An asparagine on a helix near the C-terminus of the target, a CYTH domain-containing protein from Clostridia, sits where two loops of our starting nanobody converge. No binder here has been made or assayed: structures and binding effects alike are computed.

Target: MNKEIERKFAVKYLPENLNVESIVHIKQAFIYRDKLTLIRIRDIKESYPKDKQIYIYTLKTKGDIEYNNNYDVAKKYEIENEIDKELFDKLIKNKISNIIEKTRIKIPIENNLKVEIDIYYDYLEGLLTAEIEFPNEELANKFQKPAWLGKELGYKKLSNRKLAEMTKDEWQKEVTKEMIENNNIIIKQLKDNYNIK

Starting nanobody: QVQLQESGGGLVQAGGSLRLSCAASGTTDGITLMGWYRQAPGKEREFVATINRDGDPLYADSVKGRFTISRDNAKNTVYLQMNSLKPEDTAVYYCAVSIVRRPPGLTLRIYWGQGTQVTVSS

The predicted pose of the binder on its target:
Amino acid sequence: MNKEIERKFAVKYLPENLNVESIVHIKQAFIYRDKLTLIRIRDIKESYPKDKQIYIYTLKTKGDIEYNNNYDVAKKYEIENEIDKELFDKLIKNKISNIIEKTRIKIPIENNLKVEIDIYYDYLEGLLTAEIEFPNEELANKFQKPAWLGKELGYKKLSNRKLAEMTKDEWQKEVTKEMIENNNIIIKQLKDNYNIK
Amino acid sequence: QVQLQESGGGLVQAGGSLRLSCAASGTTDGITLMGWYRQAPGKEREFVATINRDGDPLYADSVKGRFTISRDNAKNTVYLQMNSLKPEDTAVYYCAVSIVRRPPGLTLRIYWGQGTQVTVSS
């Protein structure tokens, strides 16, 4: 069983030293959703450390996640498989959401954690997020963000699942000026430094 | 060892002009971004302008139309032409350059100059 424990932050500025593990370009959409089940497909093109193209099909079984000291926590199940381009092209025609297009930059930090900086495109242009996945709740609760990360974003409103169902006007209403005021500068810095188109 | 040499600061009357220069030396890697930040007393350092390798600039809203950034790639030098100066432009101006180094990993380094004082009297 997989638990997903994530925290999502704005980006305040680029730090003086930044080590990049990988750069990938992602196009993703949901192709199925019911009360219990969510199916996503992704087109992933890695440009660093090497050129690589993969397509991924992900099935998630939605369950209640309960944080309670008195009984077991309900878990989500996730199954992920690589698929070929022909199957991806057929499945994307049945999408039930907007396509999210983003560049993801993965940056290792202390405690074997990684920051995933997402630069969004198309109807999400101007959005910039930093996500960290934690191995457990204790580490997530104790995490002290580095100074270059900004305010924590509300994951319930700005998750990729939610963003895929929003219009441009809708997601722009969910952010404050403080959350995004430096985004155009930081996005340009990232694109220019890493030759991201 | 990357070194940045800033020049061109000083005292000027409101409405006047100054031109800042910053020359980068001590690198074999290509400089991706060159830019300027500023810090007034009691305030946080703020972005002023940046320019990429292709000459594409970006400006803070507070300086658009008054400041012009340019770079000379052959000299690894960035310039900031500051026109129609206001007392609010008074600050220490810092040159910043970004270098991305290839293997063994992809590493961004940002280097800062020592700063040059610009004072705009009313």
């Amino acid at each position: 069983m997989n638990k997903e424990i994530e925290r999502k932050f704005a980006v305040k500025y680029l730090p003086e030293n930044l080590n990049v593990e990988s750069i990938v370009h992602i196009k993703q959409a949901f192709i199925y959703r019911d009360k219990l089940t969510l199916i996503r497909i992704r087109d992933i093109k890695e440009s660093y450390p090497k050129d690589k193209q993969i397509y991924i099909y992900t099935l998630k079984t939605k369950g209640d996640i309960e944080y309670n000291n008195n009984y077991d926590v309900a878990k989500k199940y996730e199954i992920e498989n690589e698929i070929d381009k022909e199957l991806f092209d057929k499945l994307i025609k049945n999408k039930i959401s907007n396509i999210i297009e983003k560049t993801r930059i993965k940056i290792p930090i202390e405690n074997n954690l990684k920051v995933e900086i997402d630069i969004y495109y198309d109807y999400l242009e101007g959005l910039l997020t930093a996500e960290i996945e934690f191995p457990n709740e204790e580490l997530a609760n104790k995490f002290q963000k580095p100074a270059w990360l900004g305010k924590e974003l509300g994951y319930k409103k700005l998750s990729n699942r939610k963003l895929a169902e929003m219009t441009k006007d809708e997601w722009q209403k969910e952010v404050t000026k403080e959350m995004i005021e430096n985004n155009n500068i930081i996005i340009k810095q990232l694109k220019d430094n890493y030759n991201i188109k | 060892q990357v070194q940045l040499q800033e020049s061109g600061g000083g005292l000027v009357q409101a409405g006047g002009s100054l031109r800042l220069s910053c020359a980068a030396s001590g690198t074999t890697d290509g400089i991706t971004l060159m830019g300027w930040y500023r810090q007034a007393p009691g305030k946080e350092r703020e972005f002023v302008a940046t320019i990429n390798r292709d000459g594409d600039p970006l400006y803070a809203d507070s300086v658009k139309g008054r400041f012009t950034i340019s770079r000379d790639n052959a000299k690894n030098t960035v310039y900031l032409q500051m026109n129609s100066l206001k007392p609010e432009d008074t600050a220490v101006y810092y040159c910043a350059v970004s270098i991305v180094r290839r293997p063994p990993g992809l590493t961004l380094r940002i280097y800062w100059g020592q700063g040059t004082q610009v004072t705009v009297s009313s």

That asparagine is target N193. The binder's CDR1, CDR2 and framework cover its helix, while CDR3 also runs along target residues E16 to V20, pairing backbone to backbone. Numbering is sequential along each chain, not by an antibody scheme.

## Candidate 1: L33N

Binder L33, in CDR1, packs against target Q189, D192 and N193. As a result of L33N, predicted affinity drops sharply, and no reliable pose emerges. Those target residues are polar, but their carbon portions probably need a nonpolar partner.

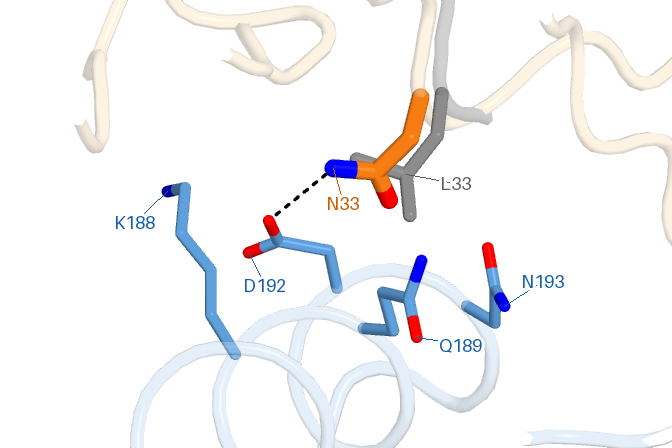
L33N beside target K188, Q189, D192 and N193, with the old side chain gray, the new one orange and the target's residues blue. These views use one predicted model apiece and draw its polar contacts as dashes; the text counts only contacts that most of the models share.

## Candidate 2: L33I and D56Y

Binder L33 changes again, along with CDR2's D56, which grazes target K188. The pair is flagged for a possible affinity loss, with placement uncertain. Isoleucine's earlier branch may fit the helix poorly, or removing a negative charge near lysine may hurt.

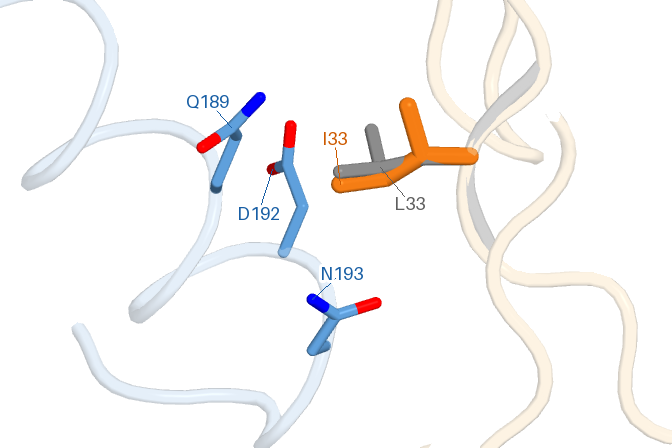
L33I with target Q189, D192 and N193.

## Candidate 3: D56Q and I110F

Binder D56 lies near target K188, while CDR3's I110 packs on target E16 and shares a backbone hydrogen bond with it. This binder is predicted to hold the target far more loosely and has no dependable pose. Either the lost charge or the bulky ring could be responsible.

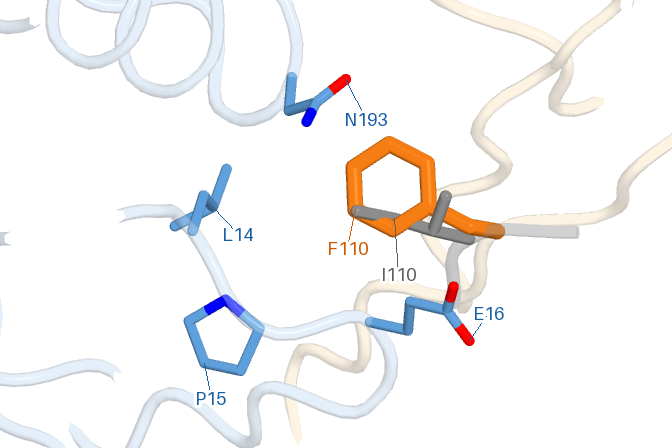
I110F with target L14, P15, E16 and N193.

## Candidate 4: I110L

Now the binder's isoleucine against target E16 changes alone. The I110L variant is expected to bind much less strongly, and its docking is unresolved. Leucine has the same size, so shape seems to matter: branching at the beta carbon favors the extended backbone used in strand pairing.

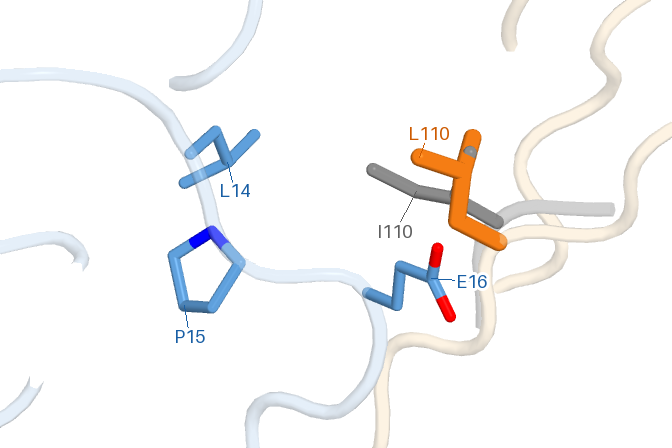
I110L with target L14, P15 and E16.

## Candidate 5: S98G

Binder S98, early in CDR3, only brushes target N193. For predicted binding, S98G is strongly detrimental, leaving no trustworthy pose. So faint a contact hardly explains this, though glycine may loosen the base of the loop.

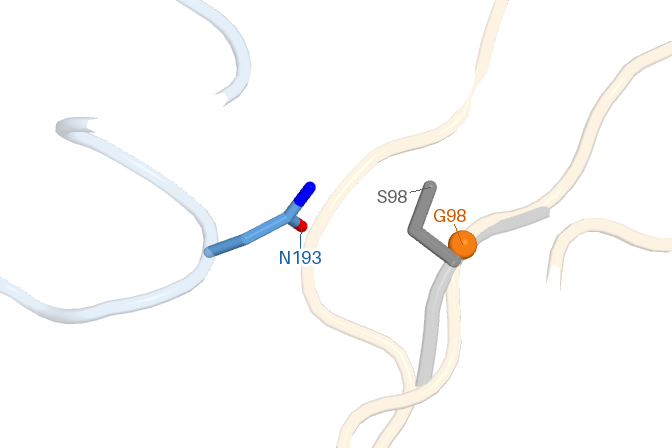
S98G with target N193.

## Candidate 6: T107S

Binder T107, in CDR3, hydrogen-bonds to target N19. With T107S, computed affinity decreases and the pose becomes doubtful. Serine keeps the hydroxyl, which points to the missing methyl branch as the cause.

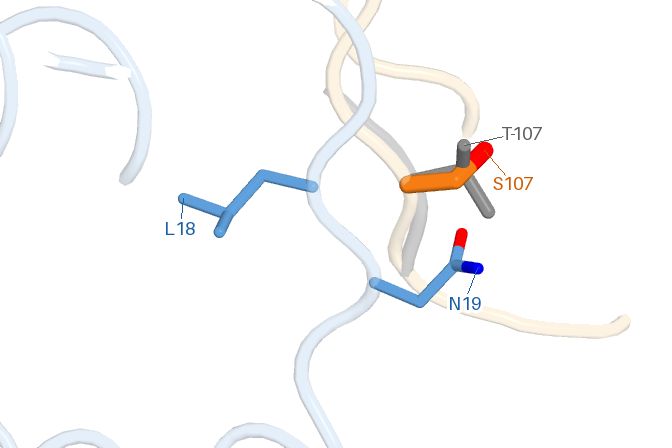
T107S with target L18 and N19.

## Candidate 7: T107I

The same binder threonine now gives up its hydroxyl, the likely partner of target N19. The prediction flags little or no change in affinity. I107 just skims target L18 and N19, and binder G105 gains a backbone hydrogen bond to target Y48. Taken with serine, this suggests that beta branching matters more here than the N19 bond. The starting design remains the current lead.

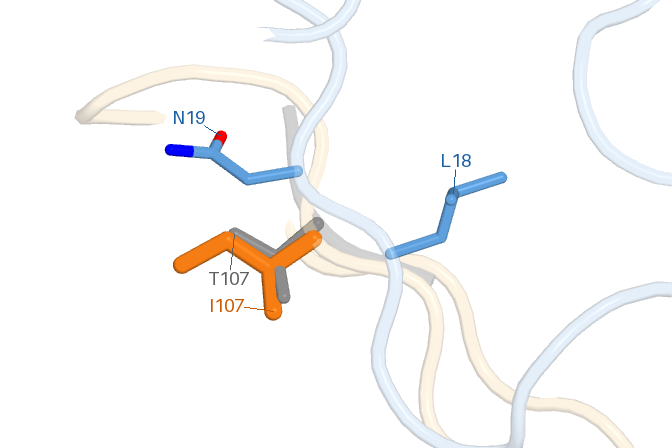
T107I with target L18 and N19.

## Candidate 8: T32Y

Binder T32, in CDR1, both hydrogen-bonds to and packs on target N193. With tyrosine there, the modelled grip is far looser and no convincing complex forms. The ring is probably too large for this close approach to the helix.

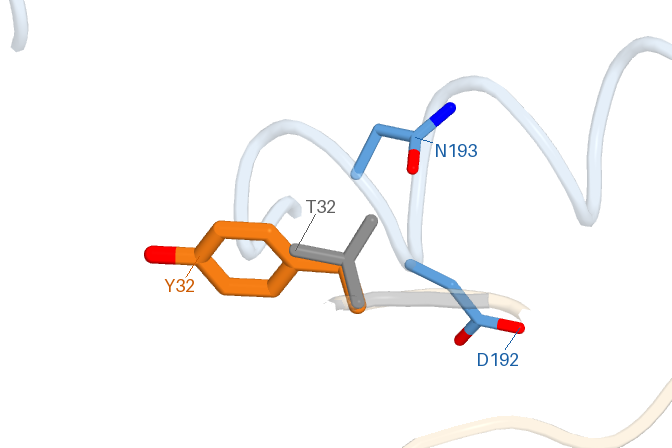
T32Y laid onto the earlier design's pose, with target D192 and N193.

## Candidate 9: R109K

Binder R109, in CDR3, lies against target N17 and hydrogen-bonds to it. The R109K variant is predicted to bind less strongly, without a settled pose. The charge is preserved, so arginine's flat, multi-donor guanidinium is presumably what suits this asparagine.

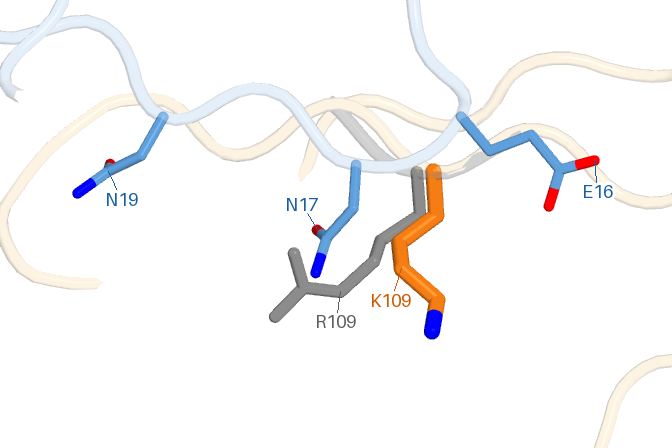
R109K with target E16, N17 and N19.

## Candidate 10: S98N

We return to the binder serine that lightly touches target N193. For modelled binding, S98N is highly beneficial, and it becomes the current lead. N98 packs on and hydrogen-bonds to N193, probably because its longer side chain closes the gap.

CDR3's other contacts shift. Binder L108 leaves N193 and gains a backbone bond with target N17, while at target E16, binder I110 loses its backbone bond and W112 its packing.

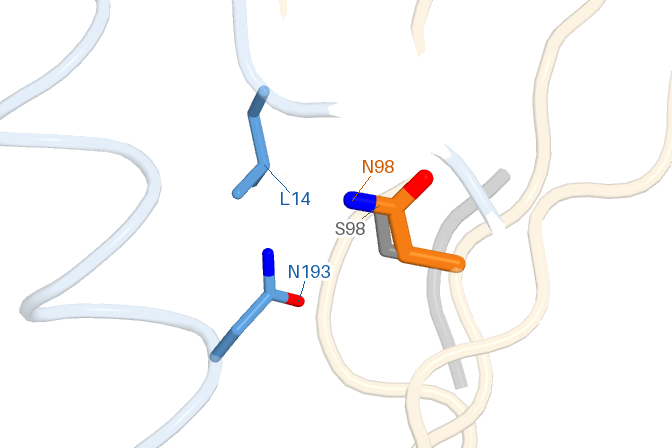
S98N with target L14 and N193.

## Candidate 11: G105N and I110V

In CDR3, binder G105 is in marginal contact with target N19, V20 and Y48, and I110 packs on E16. With both mutations, predicted affinity falls. Yet N105 hydrogen-bonds to N19 and packs on N19 and V20, binder P104's backbone bonds to Y48, and V110 and W112 restore the lost E16 contacts.

Against that, binder N98 stops packing on target N193, and L108 loses its backbone bond with N17. Those losses may outweigh the gains, but neither mutation can be singled out.

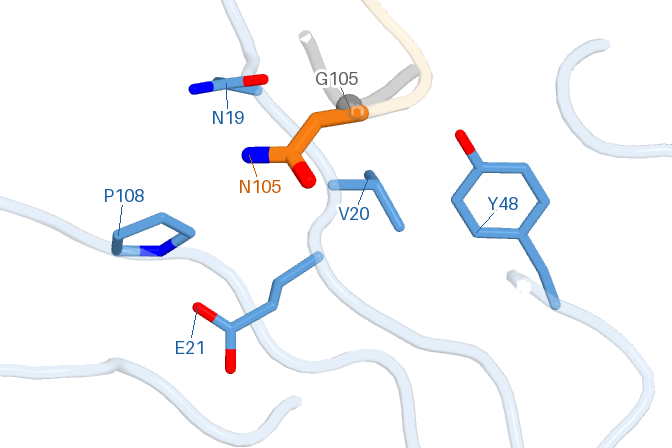
G105N with target N19, V20, E21 and Y48.

## Candidate 12: L58D and I110N

Binder L58, in CDR2, rests on target I185 and K188, and I110 on E16. The flag here is a possible large affinity loss, with no credible docking. Burying a carboxylate against I185 could be costly, as could giving up the beta branch at 110.

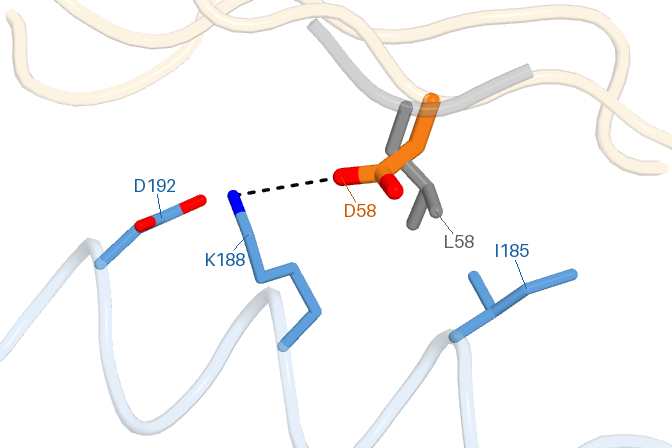
L58D with target I185, K188 and D192.

## Candidate 13: N98Y

Binder N98 holds target N193 through packing and a hydrogen bond. With N98Y, the binder is predicted to bind more tightly, making this the current lead. Y98 still packs on N193 but hydrogen-bonds to target Q189, one helical turn away. Spanning both residues is the likely advantage.

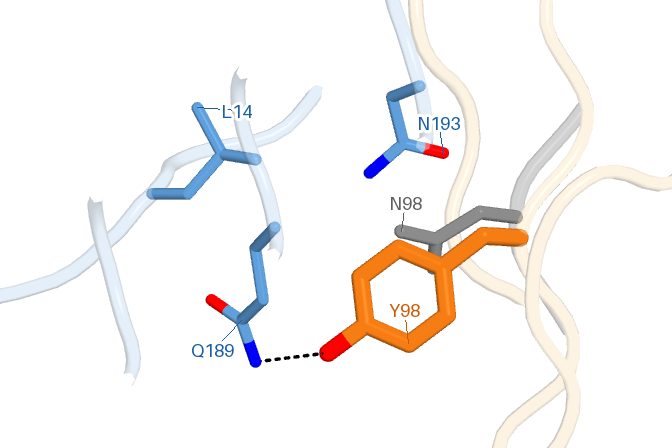
N98Y with target L14, Q189 and N193.

## Candidate 14: P57L and L106Y

Binder P57, in CDR2, has no consistent target contact. CDR3's L106 pairs its backbone with target V20 and nestles among V20, Y48 and Y194. This variant is expected to bind far less strongly and cannot be placed reliably. Tyrosine may overfill that hydrophobic patch, though losing proline could also unsettle CDR2.

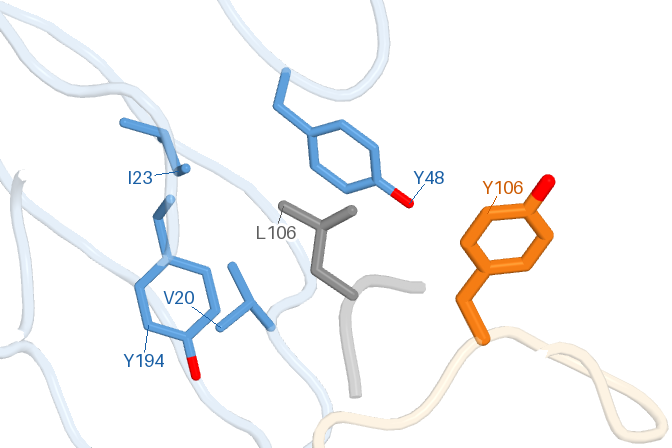
L106Y laid onto the earlier design's pose, with target V20, I23, Y48 and Y194.

## Candidate 15: L108N and R109N

In the current lead, binder L108 packs on target L14 and shares a backbone bond with N17, to which R109 also hydrogen-bonds. For computed binding, the double mutation is severely detrimental, and the pose is indeterminate. Two short amides probably replace neither leucine's nonpolar surface nor arginine's reach, though their effects cannot be separated.

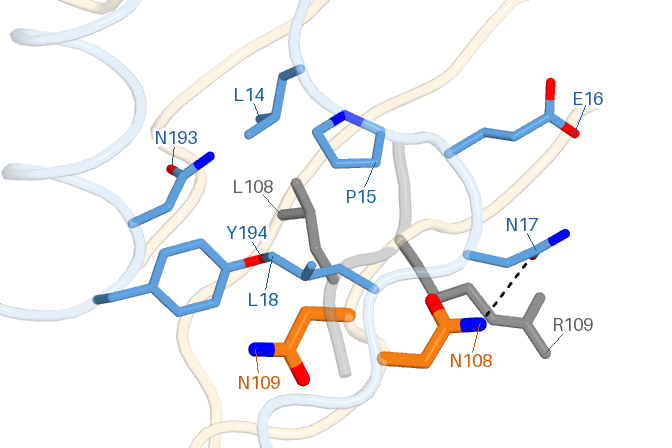
L108N and R109N with target L14 through L18, N193 and Y194.

## Candidate 16: L58N and P103S

Binder L58 packs on target I185 and K188, whereas CDR3's P103 makes no lasting contact. As a result of the two mutations, predicted affinity increases, and both are carried forward. N58 packs on K188 alone, and S103 stays clear of the target. Framework E44 gains a salt bridge with target K12, while binder Y98 stops packing on N193. A small shift of the whole binder may be responsible, but the local contacts do not explain the gain or assign it to either mutation.

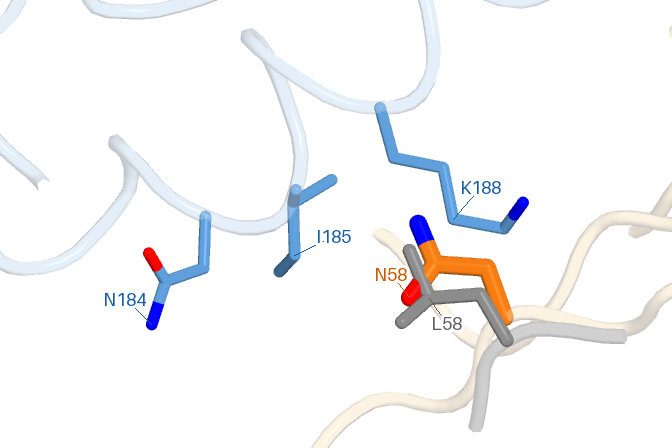
L58N with target N184, I185 and K188.

## What the target wants

The best design overall carries L58N, S98Y (reached through asparagine) and P103S. It is predicted to bind far better than the start, with a confidently modelled interface.

Final nanobody: QVQLQESGGGLVQAGGSLRLSCAASGTTDGITLMGWYRQAPGKEREFVATINRDGDPNYADSVKGRFTISRDNAKNTVYLQMNSLKPEDTAVYYCAVYIVRRSPGLTLRIYWGQGTQVTVSS

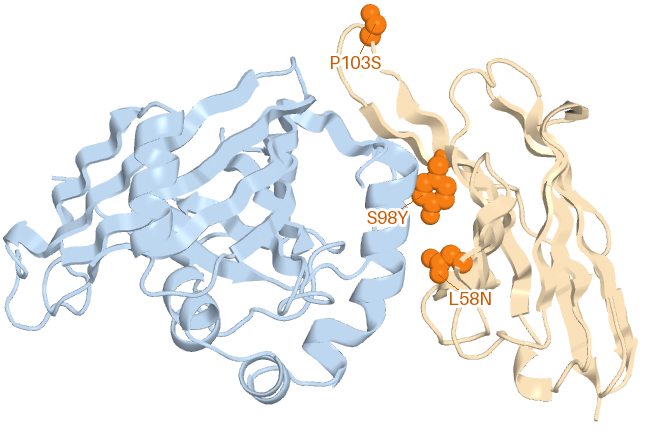
The final complex, target pale blue and binder pale orange, with side chains that differ from the start as orange spheres.

Along the target helix, the predictions favor compact T32 at N193, leucine at binder 33, and a side chain at 98 long enough to hydrogen-bond to the helix, best of all tyrosine reaching Q189. Binder D56 forms a salt bridge with target K188 in the final model, and N58 is accommodated beside it. Binder Y37, F47, N52 and E44, never varied, engage target Q189, I185, D192 and K12 respectively.

Along target E16 to V20, they favor a backbone-paired CDR3 with a beta-branched residue at 107, arginine at 109 and isoleucine at 110. The leucines at 106 and 108 supply nonpolar packing and seem worth keeping, although each was changed only alongside another mutation.

The predictions argue against bulk at 32, asparagine at 33, glycine at 98 and, less certainly, a negative charge at 58. Even conservative swaps such as T107S, R109K and I110L are disfavored, so side-chain shape appears to count as much as chemical class.